Nanobody binding to a Burkholderiales cupin domain

The site on this cupin domain-containing protein from Burkholderiales posed a problem of mixed chemistry. Leucine and valine side chains lay among glutamates and a lysine, so a binder had to cover greasy surface while accommodating charges of both signs. All structures and changes in binding described here came from computation, not experiment.

Target sequence: MAQKHLEPGTKMNLSPLGIALGAARTTAVVKGRQLEVVRIVLLAGKRMKEHHVPGEMTVHCLEGCIEFQTPQTLHVLEPGDFVHLEAAAPHALHALKDSSALVTIVIGSV

Starting nanobody: QVQLVESGGGLVQAEGSLRLSCLVSGDIDDIGVMGWYRQAPGKQREFVARITTLGTPNYADSVRGRFTISKDNSKKTLYLQMGSLQPEDTAVYYCRLIVRGDYWGQGTQVTVSS

In silico complex, binder last:
Amino acid sequence: MAQKHLEPGTKMNLSPLGIALGAARTTAVVKGRQLEVVRIVLLAGKRMKEHHVPGEMTVHCLEGCIEFQTPQTLHVLEPGDFVHLEAAAPHALHALKDSSALVTIVIGSV
Amino acid sequence: QVQLVESGGGLVQAEGSLRLSCLVSGDIDDIGVMGWYRQAPGKQREFVARITTLGTPNYADSVRGRFTISKDNSKKTLYLQMGSLQPEDTAVYYCRLIVRGDYWGQGTQVTVSS
Repeated sequence: MAQKHLEPGTKMNLSPLGIALGAARTTAVVKGRQLEVVRIVLLAGKRMKEHHVPGEMTVHCLEGCIEFQTPQTLHVLEPGDFVHLEAAAPHALHALKDSSALVTIVIGSV
Repeated sequence: QVQLVESGGGLVQAEGSLRLSCLVSGDIDDIGVMGWYRQAPGKQREFVARITTLGTPNYADSVRGRFTISKDNSKKTLYLQMGSLQPEDTAVYYCRLIVRGDYWGQGTQVTVSS
């Protein structure tokens, strides 16, 4: 069953999941006309192989520790770290600890 | 069961060099991200240098060009080569390991005299 997305003009708490993280899974938070926001969950050892998305994106680490590979460098993201990627930039992820991050993706124009 | 033991600290004059080592021991098969942090008296612990699982180093701006981080996976040892040391580098230096957990050493004192 799909989770309800956040309605425009309303709020949602996106604090770290803490002890609930181990049973959590990736969920879409916002699915708008121009952007999508997803909380990704990667448990320790999990990898997302190199890929890209058409639009610009950001990644905001909420909890845990994620190695984040870009063409320029391999970043280590800890809680509070934030990365912006240009459209179609290749990236890969490797969770060193149980982690969650908030990902915003541009998906369209007007 | 994982322990990190730092060594190589001591007293050195300004512009001098030191090499820190951090031995990882215990029941662990691979080495994840490792790094060095430091804490001067009255200050918060701050990032110094980090080396990723694949060996990519990152440095704090205050040490870039003067310090070199490296690791030897076969010896499970992390190194910090510190050159051009200044009194502002005086601190307790801590080794950190992140792999399915978060592990810290007890620290080694580095004192740089003017």

Numbering runs sequentially along each chain, not by an antibody scheme. At the start, the binder's CDR1 and CDR2 met target strand residues E67, L74 and V76, while CDR3 lay against loop residues C65, L96 and K97. Binder R50 and R96 both paired with target E78. Each round was compared with the template, the best design up to that point.

Round 1. With V33I, predicted binding improved. This CDR1 residue rested against target E67, V76 and L96 both before and after. Isoleucine kept valine's branched shape and added a carbon, which probably filled the largely nonpolar space more fully. The mutant became the template.

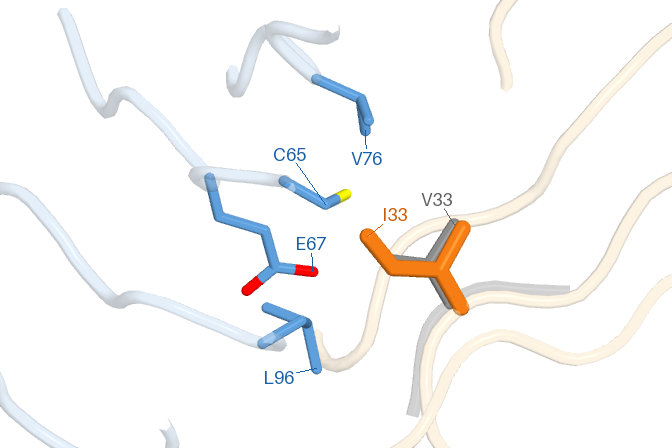
V33I beside target C65, E67, V76 and L96, with the old side chain gray, the new one orange and target residues blue. In every panel, a dashed line is a polar contact in that particular model; the text goes by what most predictions agree on, which may be fewer bonds.

Round 2. I33T with N58L likely made a far looser binder, which could not be placed reliably on the target. Threonine brought a hydroxyl to the greasy contact with target V76 and L96. Leucine removed a CDR2 amide that had only grazed target L74 and V76. Either could have been responsible, and neither was kept.

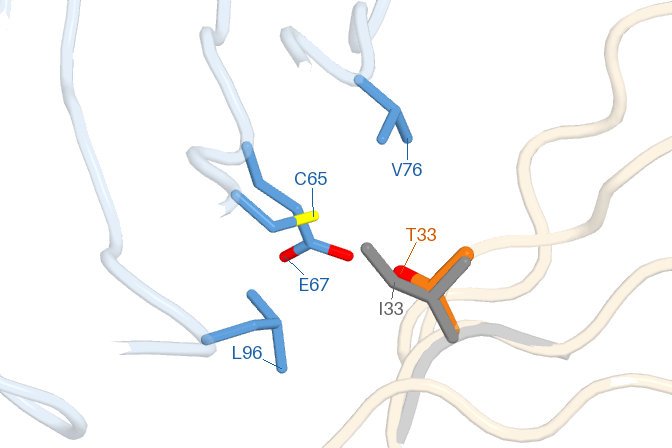
I33T with target C65, E67, V76 and L96.

Round 3. T53S with R100E was predicted to reduce affinity sharply, leaving no dependable binding mode. In CDR2, T53 had hydrogen-bonded to target E67, while in CDR3, R100 had made a backbone-to-backbone hydrogen bond with target L96. Serine retained a hydroxyl, whereas glutamate reversed a charge, but this round could not separate their effects. The pair was dropped.

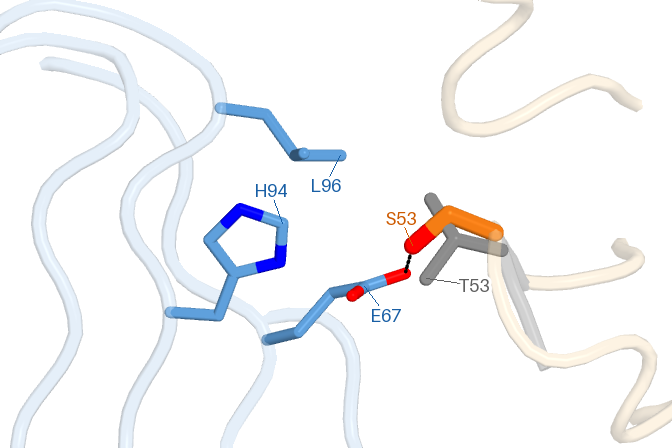
T53S with target E67, H94 and L96.

Round 4. Put simply, I98T with R100P made the modelled binder stick much less tightly, and its position became uncertain. I98 in CDR3 had lain against target C65 and K97, and threonine offered less nonpolar surface. Proline, which lacks a backbone NH and restricts the chain, may have disrupted the bond from position 100 to target L96. Both were discarded.

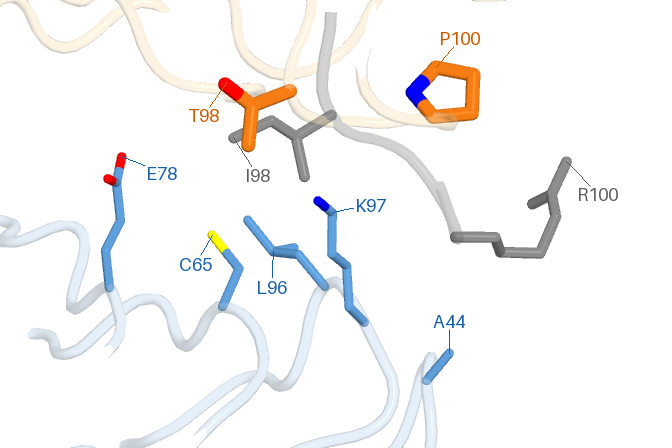
I98T and R100P with target A44, C65, E78, L96 and K97.

Round 5. When T56D and D102P were made together, predicted binding fell steeply and no convincing complex emerged. Aspartate put a charge in CDR2 where threonine had brushed target L74. Proline removed the CDR3 salt bridge from D102 to target K97. Both changes were plausibly costly, and the template stood.

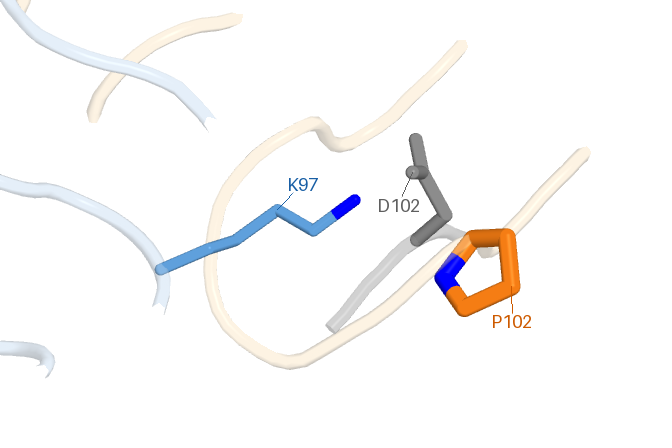
D102P with target K97.

Round 6. For I33L with D102Y, computed binding was far worse, with no trustworthy placement. Leucine moved the branch point of the side chain that had fitted against target E67, V76 and L96, and tyrosine removed the charge facing target K97. The pair was rejected without showing whether leucine alone was tolerated.

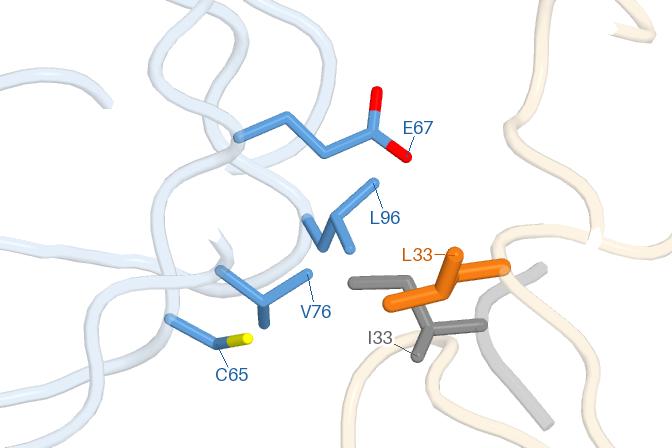
I33L with target C65, E67, V76 and L96.

Round 7. N58Q likely made the binder tighter. Asparagine had scarcely reached target L74 and V76, but glutamine, longer by one methylene, hydrogen-bonded to the backbone of L74. The extra reach apparently let the amide satisfy a polar group on the target strand. Binder R100 also gained contact with target A44. The mutation joined the template.

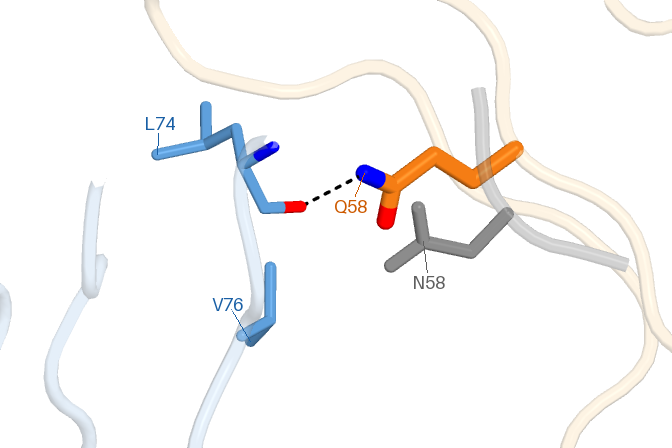
N58Q with target L74 and V76.

Round 8. G101S was scored as affinity-reducing in the prediction. The CDR3 glycine had lightly touched target K97, and serine made no consistent contact. Binder R100 lost its backbone bond to target L96, and D102 its packing against K97. Binder R96 also no longer sat near the like charge of K97, but that evidently did not compensate. The loop seemed to have shifted, and glycine was retained.

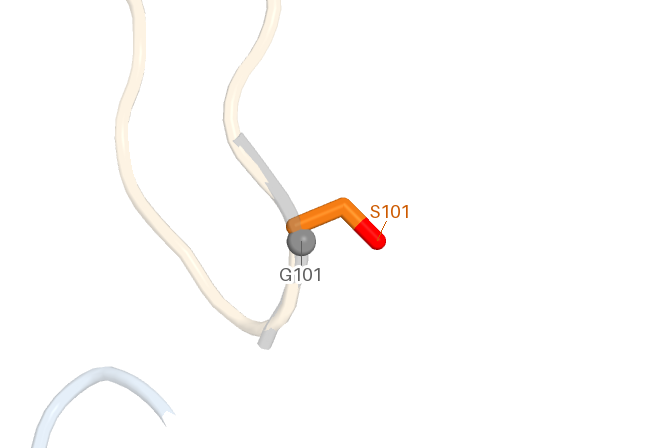
G101S in close-up, with no target residue near enough to draw.

Round 9. T52D made the binder stick far less tightly in the model, which found no credible pose. T52 in CDR2 had packed against target L74. Aspartate probably suited this spot poorly because it set a charge against a leucine and near the acidic target E67. Threonine stayed.

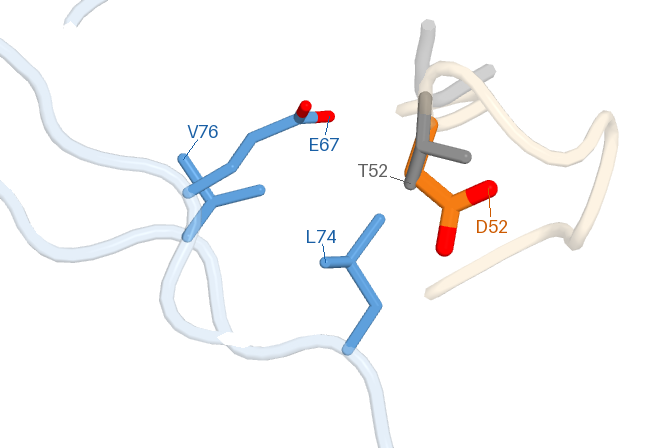
T52D with target E67, L74 and V76.

Round 10. With I98L and G101P, predicted binding went down heavily, and the binder had no well-defined position. Leucine reshaped the side chain that had met target C65 and K97, while proline stiffened the loop where glycine had skimmed K97. The loss could not be assigned to either, and neither was carried forward.

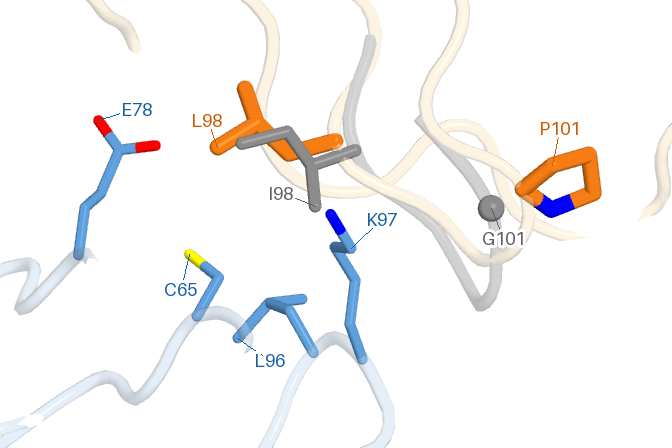
I98L and G101P with target C65, E78, L96 and K97.

Round 11. When it came to D102Y alone, predicted binding got much worse, with no reliable complex. Aspartate had both packed against target K97 and formed a salt bridge with it, a pairing that neutral, bulky tyrosine could not reproduce. This mutation could thus have accounted for round 6 by itself, and the missing charge also fitted round 5. Aspartate was kept.

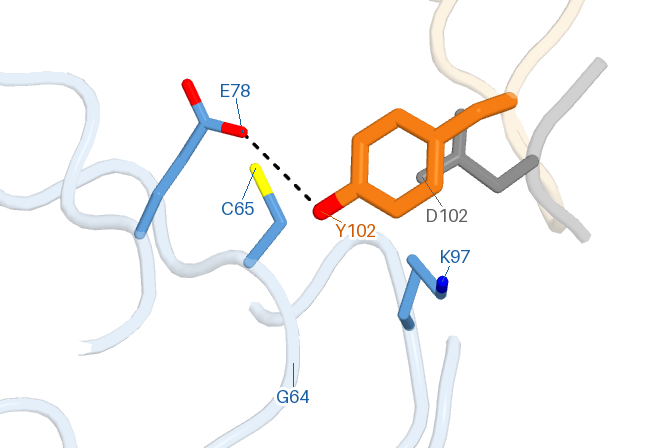
D102Y with target G64, C65, E78 and K97.

Round 12. T53S alone likely gave a tighter binder. Serine preserved the backbone and side-chain hydrogen bonding to target E67 but gave up threonine's packing against it, so the methyl group appeared dispensable. Binder R96 was also no longer close to target K97, perhaps easing repulsion. The result cast suspicion on R100E in round 3, although the template had differed then. S53 was adopted.

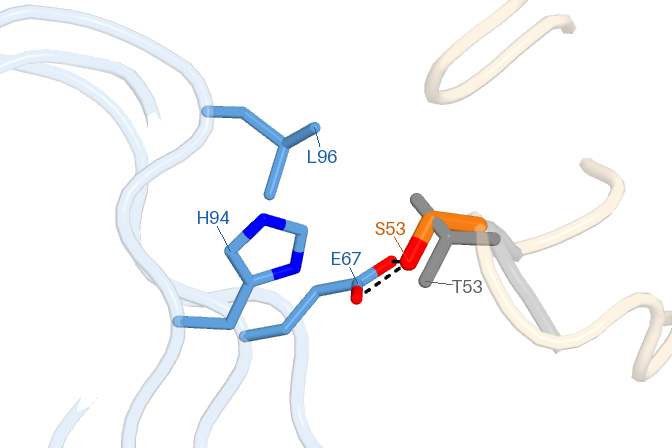
T53S with target E67, H94 and L96.

Round 13. G101S, tried on the updated template, was again predicted to reduce affinity. Glycine's glancing contact with target K97 disappeared, and serine found no stable partner. This time no other interactions were lost, so the contacts explained little. The template was unchanged.

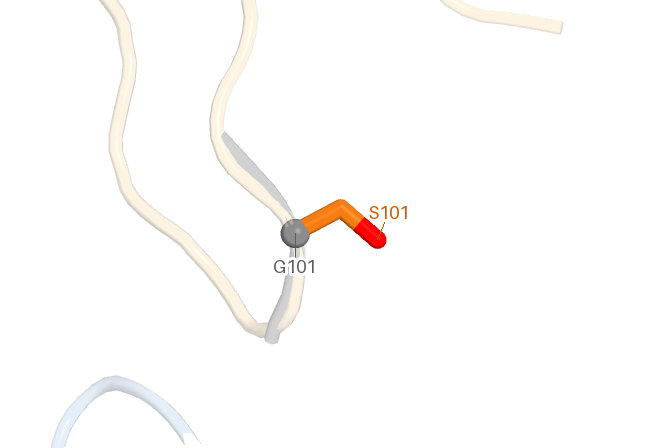
G101S in close-up, with no target residue within drawing range.

Round 14. R96E left the modelled binder sticking far more weakly, without a settled orientation. This CDR3 arginine had formed a salt bridge with target E78. Reversing its charge presumably turned attraction into repulsion, and arginine was retained.

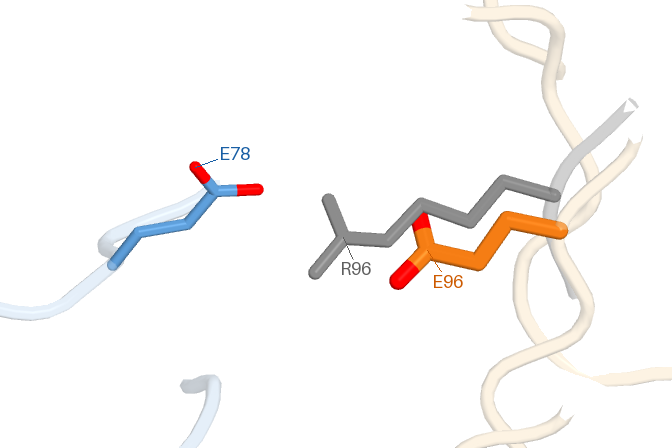
R96E with target E78.

Round 15. When V99Y and G101S were made together, predicted binding went up. In CDR3, position 99 only grazed target L96 before and after, and the same held for position 101 and target K97, so the contacts did not explain the gain. G101S alone had done worse on this same template, which suggested that tyrosine helped, at least alongside serine. V99Y was never tried alone, and both mutations entered the template.

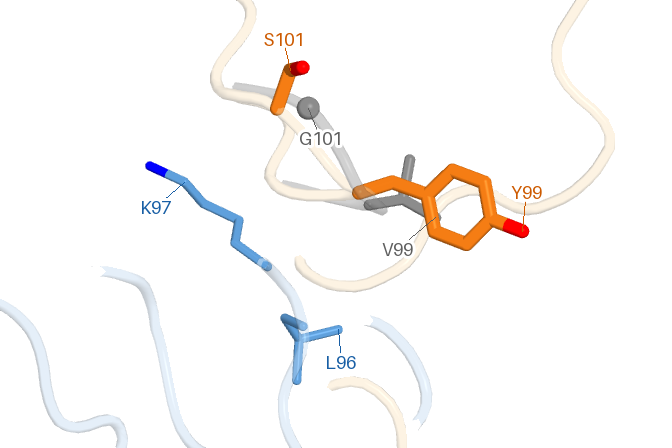
V99Y and G101S with target L96 and K97.

Round 16. With T56V, predicted binding stayed about where it was. Threonine had no persistent target contact in this template, whereas valine packed against target L74. A nonpolar group suited that neighbor, but the added contact brought no clear benefit, and the mutation was not kept.

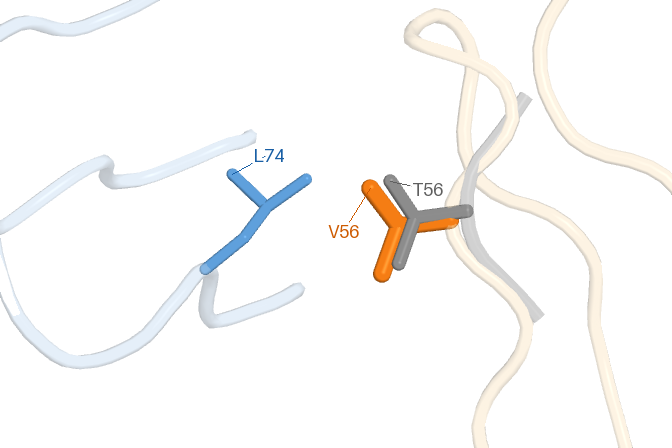
T56V with target L74.

The best design was the template from round 15, carrying V33I, T53S, N58Q, V99Y and G101S. It was predicted to bind far better than the starting nanobody, with a confidently modelled interface.

Final sequence: QVQLVESGGGLVQAEGSLRLSCLVSGDIDDIGIMGWYRQAPGKQREFVARITSLGTPQYADSVRGRFTISKDNSKKTLYLQMGSLQPEDTAVYYCRLIYRSDYWGQGTQVTVSS

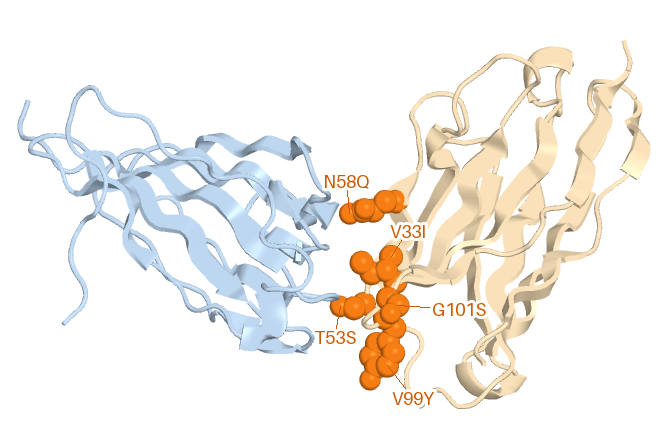
The final complex, with the target pale blue, the binder pale orange and side chains that differ from the start shown as orange spheres.

Overall, the predictions favored close nonpolar packing supported by matched polar groups. Binder position 33 did best with isoleucine against target E67, V76 and L96. The binder's T52 and L54 covered target L74, R50 lay against V76, and I98 met C65 and K97. A small hydroxyl side chain suited position 53, where serine finally hydrogen-bonded to target E67 and H94. Position 58 benefited from an amide long enough to reach the backbone of target L74.

In CDR3, the models favored a positive charge at 96 facing target E78 and a negative charge at 102 facing target K97. Binder R100 held the backbone of target L96 and touched A44, while serine at 101 was favored only together with tyrosine at 99.

The clearest things to avoid were an acid at 52, charge reversal at 96 and replacement of the acid at 102. Prolines in CDR3, substitutions at 98 or 100, and threonine or leucine at 33 also accompanied large predicted losses, but only in paired mutations, so their individual costs remained unknown.